# Substitutions in an antibody Fv against yeast mitochondrial Hsp10

The target is the mitochondrial 10 kDa heat shock protein of Saccharomyces cerevisiae, the co-chaperonin of Hsp60. The site combined a short helix near its N-terminus with neighbouring strands and loops.

Target sequence: STLLKSAKSIVPLMDRVLVQRIKAQAKTASGLYLPEKNVEKLNQAEVVAVGPGFTDANGNKVVPQVKVGDQVLIPQFGGSTIKLGNDDEVILFRDAEILAKIAKD

Starting Fv: VH: QVQLVQSGAEVKKPGASVKVSCKASGYTFTFGEIHWVRQAPGQGLEWMGYIDADSGDTSYHQNFKDRVTMTRDTSISTAYMELSRLRSDDTAVYYCARQLFVSGYKLALTIWGQGTTVTVSS VL: DIVMSQSPSSLSASVGDRVTITCKSSQSLLSSDGKINYLAWYQQKPGKSPKLLIYWASEEYSGVPDRFSGSGSGTDFTLTISSLQPEDFATYYCQQNKKGITFGQGTKLEIK

Backbone model:
Amino acid sequence: STLLKSAKSIVPLMDRVLVQRIKAQAKTASGLYLPEKNVEKLNQAEVVAVGPGFTDANGNKVVPQVKVGDQVLIPQFGGSTIKLGNDDEVILFRDAEILAKIAKD
Amino acid sequence: QVQLVQSGAEVKKPGASVKVSCKASGYTFTFGEIHWVRQAPGQGLEWMGYIDADSGDTSYHQNFKDRVTMTRDTSISTAYMELSRLRSDDTAVYYCARQLFVSGYKLALTIWGQGTTVTVSS
Amino acid sequence: DIVMSQSPSSLSASVGDRVTITCKSSQSLLSSDGKINYLAWYQQKPGKSPKLLIYWASEEYSGVPDRFSGSGSGTDFTLTISSLQPEDFATYYCQQNKKGITFGQGTKLEIK
Repeated sequence: STLLKSAKSIVPLMDRVLVQRIKAQAKTASGLYLPEKNVEKLNQAEVVAVGPGFTDANGNKVVPQVKVGDQVLIPQFGGSTIKLGNDDEVILFRDAEILAKIAKD
Repeated sequence: QVQLVQSGAEVKKPGASVKVSCKASGYTFTFGEIHWVRQAPGQGLEWMGYIDADSGDTSYHQNFKDRVTMTRDTSISTAYMELSRLRSDDTAVYYCARQLFVSGYKLALTIWGQGTTVTVSS
Repeated sequence: DIVMSQSPSSLSASVGDRVTITCKSSQSLLSSDGKINYLAWYQQKPGKSPKLLIYWASEEYSGVPDRFSGSGSGTDFTLTISSLQPEDFATYYCQQNKKGITFGQGTKLEIK
């Protein structure tokens, strides 16, 4: 088997959406930023890839409601987590499993 | 909360160097590239080069390759661009921007920093 | 470098107008597998950073209003604003990222 080295090659099928969990940034009392691996994970994510959708039984095209670049709320558990070779991960969800978009502005 | 925050404005004399920082937050810094683009007053956008945040590999536009150095520190999610032997025509706003890869393809410059004004005057 | 030529350089229009901006590249921007074009469009307002509108010639980025659309393939590309709004008066740049990055010279869209 081949280990995935990055999210670059993952192509979501049908109504699937690939997201990356957004990490909160932390500072020390001196203002120095902490390394990313010491930061708590959030239930927010950035959409990094979106599948093409599918054609339903009535011939209607059904596409995911999110676009690349959207910030979304995801469930605390669920989705298919894909670990990458540098301790990074992405999560594959069906469109319906994504809880909400976070409005910009 | 996905953003790039750049260091503040600089005033330099000809012949000096400037180093601009670009701190990423809200995403995994090693996903993608950090590109540097400048804009002289009243002018269009000029690409300078990029650094791959994961590997540290760089590629510079021919116009800058002798004077620019791009680096990054993954432990603080920060990219840097240093331009040496400054001239008055290097006066510009310098932007950092993230390019992602999606499905094996380059996407575009998805997030831009706020810009850093560098003024070179005698 | 792949040269990017935009037309027009400036344009005056009224709110509600349909506006088109064209961009031509000196080389094909089609990916080696033929599936996407390495062409993006950006909007920039005075004193602000550019903002991505369209990637891969026709894909809308997050937060971009539906009135913006992109089309074209190979060397000829078009950005269309279907019904101009007051906030759309800005400078627009096309950009290739197939081989390095090159921007068009920009199109300034002004209120008539």

All structures and binding outcomes described here were computed, and none was measured. Residues are numbered sequentially along each chain, without an antibody numbering scheme. Each variant was made from, and compared with, the best design so far, called the baseline.

## Heavy-chain T28I

T28I in CDR-H1 was predicted to leave binding about the same. Thr28 had hydrogen-bonded to target Gln20 and Lys23 and rested against Asp88. Isoleucine keeps the branched shape but lacks the hydroxyl. Its position was uncertain, so any compensating contact remained unknown, and the baseline kept threonine.

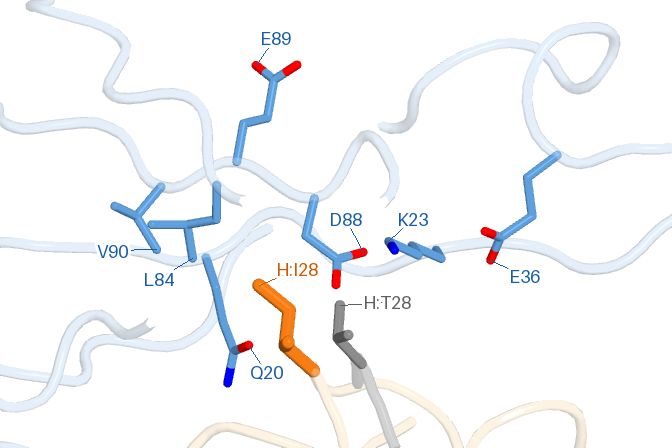
Heavy-chain T28I, with the old side chain in gray, the new one in orange and target residues, including Gln20, Lys23 and Asp88, in blue. Here and below, any dashes link polar atoms that lie close in one sampled model; the text goes by what most predictions agree on, which may be fewer bonds.

## Heavy-chain G104R

This CDR-H3 substitution was expected to reduce affinity and was dropped. Gly104 had formed a backbone-to-backbone hydrogen bond with target Lys8, whereas arginine could not be placed reliably. A long, positive side chain may have crowded this close approach or been repelled by the lysine.

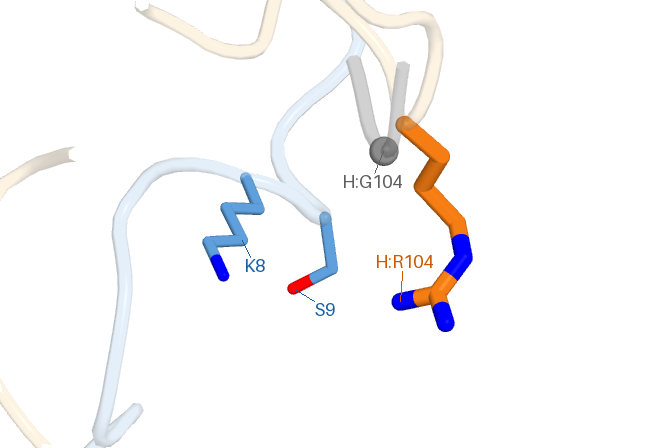
Heavy-chain G104R beside target Lys8 and Ser9.

## Heavy-chain L107F

L107F, also in CDR-H3, was predicted to impair binding, so leucine stayed. Leu107 had only grazed target Val68, and phenylalanine took no well-defined position. The rigid ring may have fitted poorly, although so light a contact explains little.

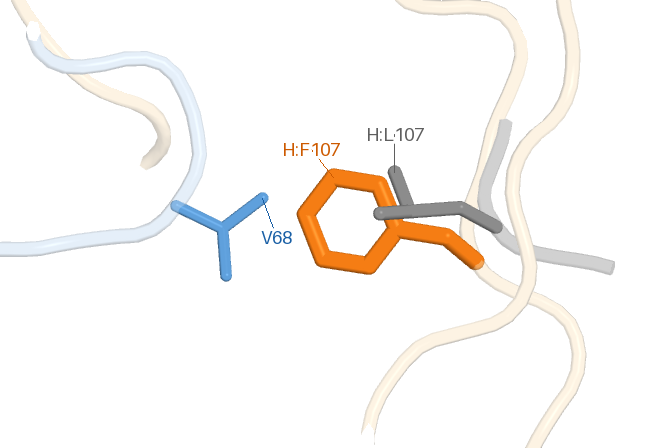
Heavy-chain L107F with target Val68.

## Heavy-chain T28Q

No real change in affinity was expected from T28Q, and it was not adopted. Glutamine kept the hydrogen bond to target Lys23 and the packing against Asp88, but traded the bond to Gln20 for one to Asp88. The exchange plausibly came out even.

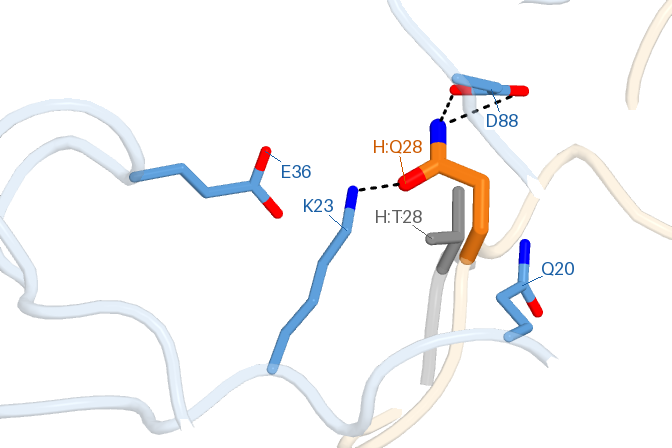
Heavy-chain T28Q among target Gln20, Lys23 and Asp88.

## Light-chain S62D

In CDR-L2, S62D was predicted to impair binding and was set aside. Ser62 had shared a backbone hydrogen bond with target Val68 and lain against Gly69 and Asp70. It also hydrogen-bonded to Lys104 and to both the side chain and backbone of Asp70. The aspartate's placement was unclear, but its extra bulk and negative charge probably suited this close fit beside Asp70 poorly.

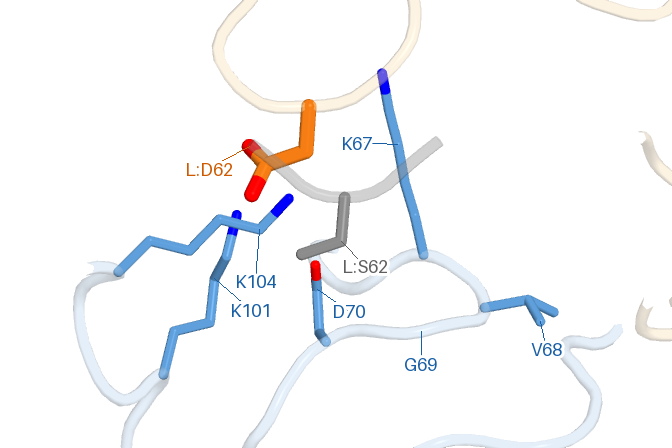
Light-chain S62D with target Val68, Gly69, Asp70 and Lys104.

## Heavy-chain F29W

Predicted binding was essentially unchanged by F29W in CDR-H1, and phenylalanine was retained. Neither aromatic residue held a lasting contact with the target. Heavy-chain Val2 gained packing against target Ile22, without an evident net benefit.

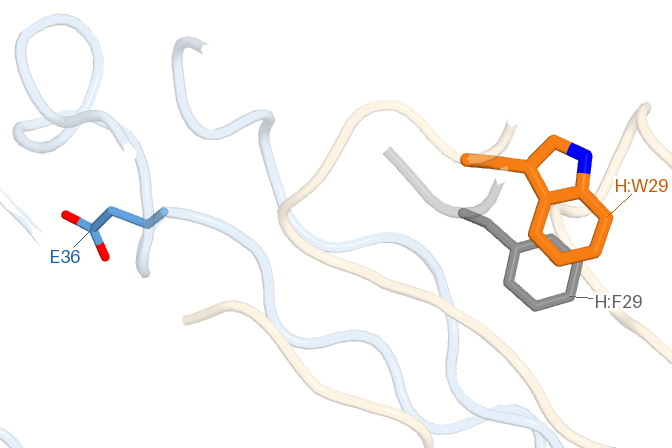
Heavy-chain F29W with target Glu36.

## Heavy-chain D54Y

The CDR-H2 variant D54Y was expected to reduce affinity and went no further. Asp54 had just brushed target Asn86, and the tyrosine's position was unresolved. Either the lost charge or the added bulk could have mattered, and the contacts did not distinguish them.

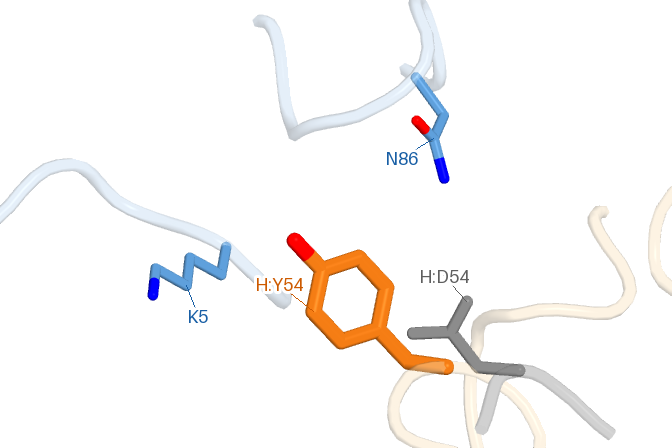
Heavy-chain D54Y near target Lys5 and Asn86.

## Heavy-chain V102T

V102T in CDR-H3 was predicted to improve binding and became part of the baseline. Valine had packed against target Ala49, whereas threonine hydrogen-bonded to the backbone of Val48. These side chains are nearly the same shape, with a hydroxyl replacing a methyl. The gain therefore probably came from satisfying a polar backbone group without demanding more room.

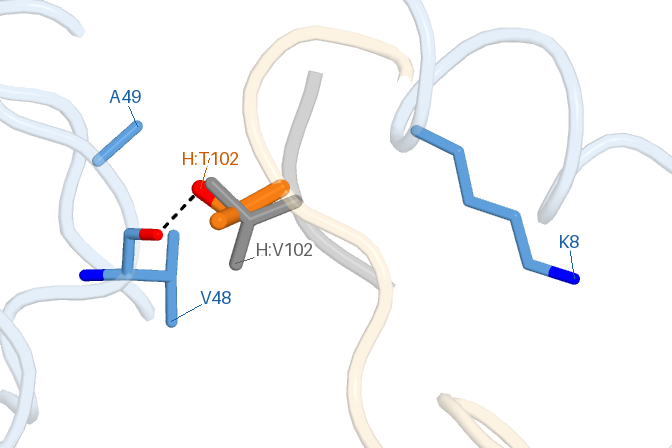
Heavy-chain V102T with target Lys8, Val48 and Ala49.

## Heavy-chain G32F

Added to the V102T baseline, G32F in CDR-H1 was expected to leave affinity much as it was. Glycine had made no consistent target contact, and the new ring merely skimmed target Gln20. The bulk seemed tolerated but unproductive, so glycine remained.

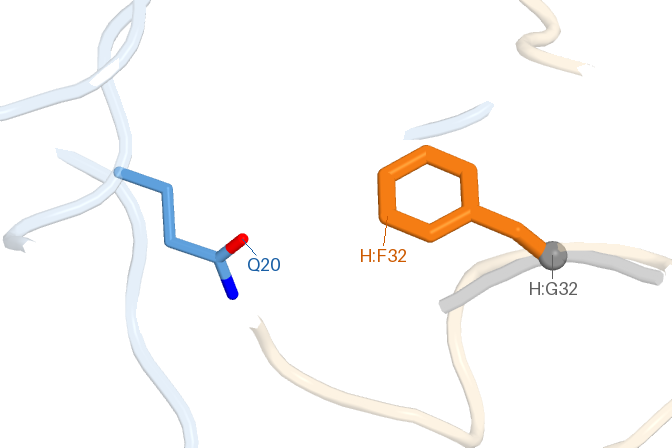
Heavy-chain G32F beside target Gln20.

## Light-chain S62H

S62H was predicted to impair binding severely and was discarded. Histidine found no dependable position where serine had bonded to target Val68, Asp70 and Lys104. Since histidine is not acidic, this result suggested that size or hydrogen-bond geometry mattered here, beyond any charge repulsion in S62D.

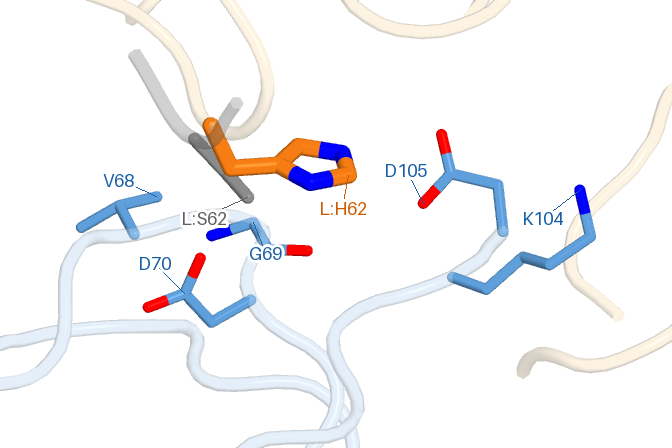
Light-chain S62H with target Val68, Gly69, Asp70 and Lys104.

## Heavy-chain L107F with V102T present

On this baseline, L107F was expected to reduce affinity sharply, and leucine again stayed. Leu107 now packed against target Val68, while phenylalanine still lacked a reliable placement. Disturbing a better-formed hydrophobic contact could explain the heavier penalty.

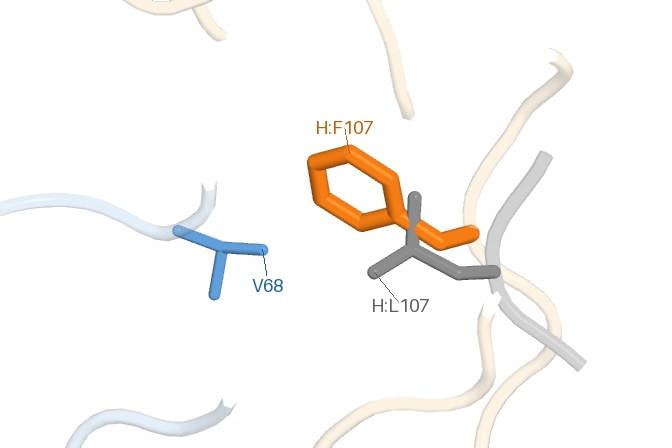
Heavy-chain L107F next to target Val68.

## Heavy-chain T28I with V102T present

This time T28I was predicted to improve binding, and it was carried forward. In this baseline, Thr28 had hydrogen-bonded to target Gln20 and touched Asp88, without the earlier bond to Lys23. Isoleucine packed against both Gln20 and Asp88 and bonded to Gln20 through its own backbone. Nearby, heavy-chain Phe31 exchanged its contact with target Gln20 for one with Lys8.

With the hydroxyl doing less, replacing it with more packing surface may have become a favorable trade. A neutral substitution can be worth retesting once its background has changed.

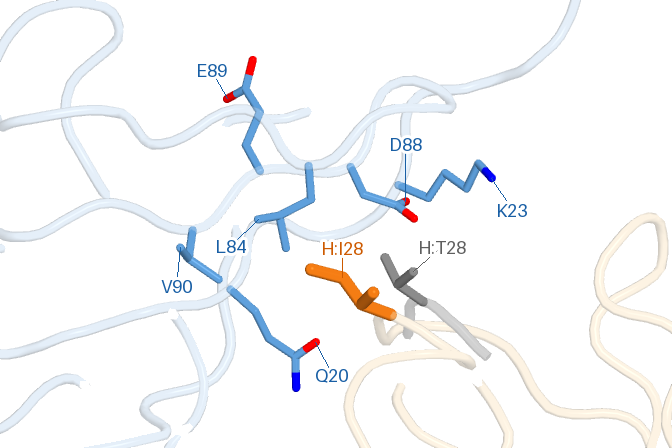
Heavy-chain T28I among target Gln20, Lys23, Leu84 and Asp88.

## Heavy-chain D54S

D54S was expected to reduce affinity greatly and was not kept. By now Asp54 hydrogen-bonded to target Ser1 and leaned on Leu4. Serine maintained neither contact, and heavy-chain Phe31 also lost its packing against target Leu4 and Lys8. Aspartate may have helped hold the N-terminal helix against the antibody, with a reach and charge that neither serine nor tyrosine reproduced.

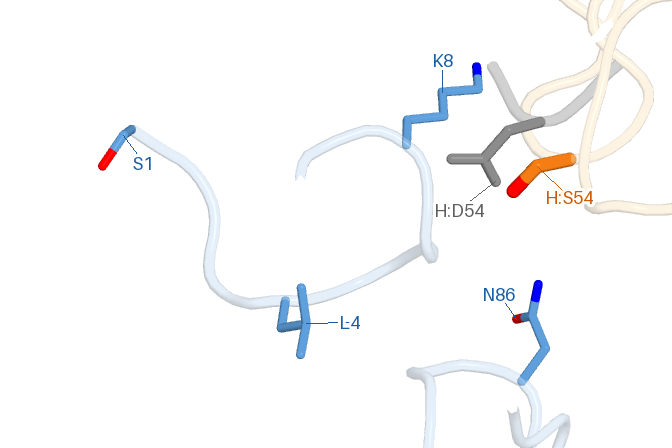
Heavy-chain D54S with target Ser1, Leu4, Lys8 and Asn86.

## Heavy-chain L100I

The CDR-H3 substitution L100I was predicted to impair binding, leaving the baseline unchanged. Leucine had lightly touched target Gln20, Glu46 and Val48, while isoleucine only grazed Val68. Elsewhere, heavy-chain Phe31 lost its packing against target Leu4 and Lys8, as did heavy-chain Asp54 against Leu4. Moving the branch point closer to the backbone may have shifted how the loops sat.

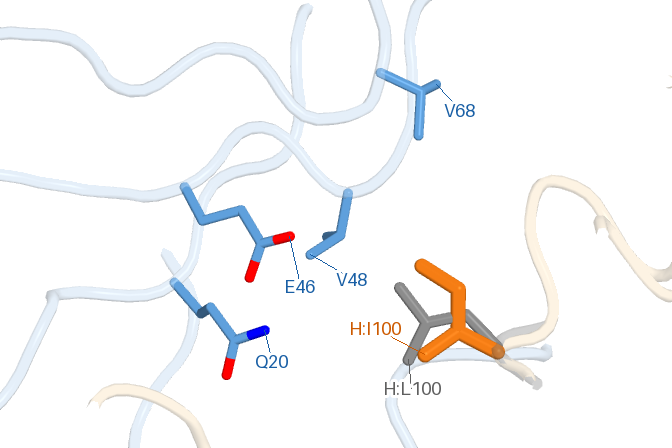
Heavy-chain L100I among target Gln20, Glu46, Val48 and Val68.

## Heavy-chain T110D

T110D in CDR-H3 was expected to enhance affinity and joined the baseline. Thr110 had no persistent target contact, and aspartate sat near target Glu46, a like charge that would ordinarily be unfavorable. The contacts did not explain the gain. An aspartate at the base of CDR-H3 often helps shape that loop, but such a role here was conjecture.

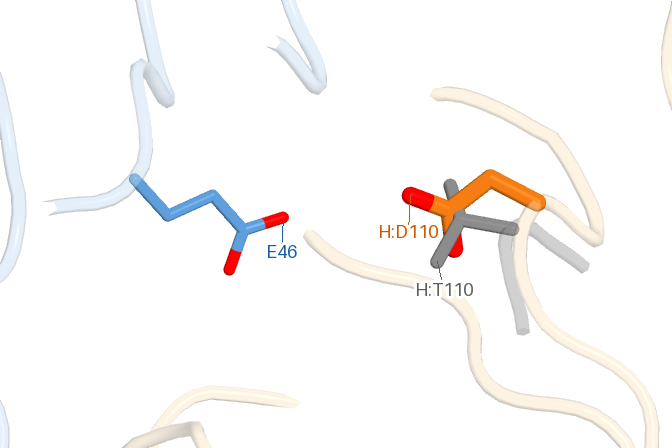
Heavy-chain T110D near target Glu46.

## Light-chain S62W

S62W was predicted to impair binding markedly, and serine was retained. Its network with target Val68, Gly69, Asp70 and Lys104 had persisted in the baseline, whereas tryptophan could not be positioned with confidence. As with aspartate and histidine, the likeliest reading was that a larger side chain disrupted the close backbone approach.

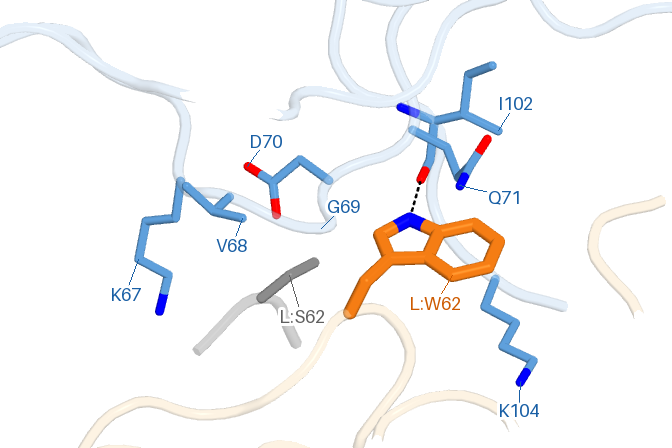
Light-chain S62W with target Val68, Gly69, Asp70 and Lys104.

## Heavy-chain T28I, V102T and T110D together

The best design carried these three substitutions and an unchanged light chain. It was predicted to bind far better than the starting Fv, and its interface was modelled with confidence.

Final Fv: VH: QVQLVQSGAEVKKPGASVKVSCKASGYIFTFGEIHWVRQAPGQGLEWMGYIDADSGDTSYHQNFKDRVTMTRDTSISTAYMELSRLRSDDTAVYYCARQLFTSGYKLALDIWGQGTTVTVSS VL: DIVMSQSPSSLSASVGDRVTITCKSSQSLLSSDGKINYLAWYQQKPGKSPKLLIYWASEEYSGVPDRFSGSGSGTDFTLTISSLQPEDFATYYCQQNKKGITFGQGTKLEIK

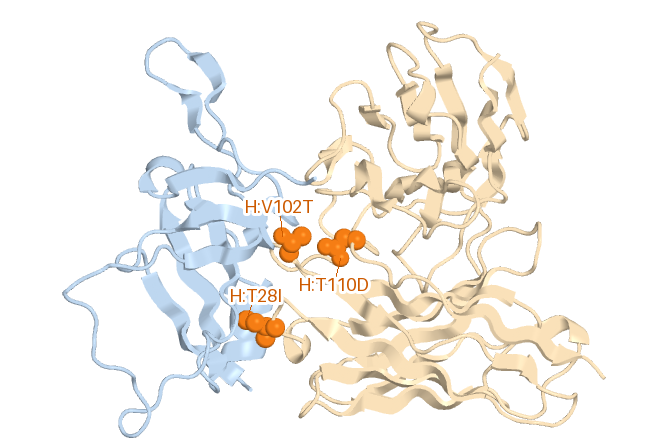
The whole final complex, with the target in pale blue, the Fv in pale orange and the side chains of heavy-chain T28I, V102T and T110D as orange spheres.

## What this target wants from a binder

In CDR-H1 and CDR-H2, the predictions favored packing across the helix and adjacent strands. The aromatic ring of heavy-chain Phe31 lay against target Leu4, Ala7, Lys8, Leu84 and Val90, although it was never varied. Heavy-chain Asp54, beside target Leu4, was preferred to serine or tyrosine. Branched, hydrophobic heavy-chain Ile28 suited target Gln20 and Asp88, but helped only once V102T was present.

In heavy-chain CDR-H3, they favored compact residues facing the target backbone: Thr102 with its hydroxyl at target Val48, and Gly104 at target Lys8. Leucine was preferred at heavy-chain positions 100 and 107, and aspartate at 110 for unclear reasons. Heavy-chain Arg98 formed a salt bridge with target Glu46, while heavy-chain Phe101 and Ser103 covered target Lys8 and Val11, respectively; none of these was varied.

Light-chain Tyr55 and Tyr61 met target Val68, and light-chain Glu60 paired with target Lys67, also untested. Small, polar light-chain Ser62 was favored over every replacement tried.

Overall, the predictions favored modest changes in size. They argued against enlarging light-chain Ser62, placing arginine at heavy-chain 104 or phenylalanine at 107, and making substitutions that loosened contact with the target's N-terminal helix.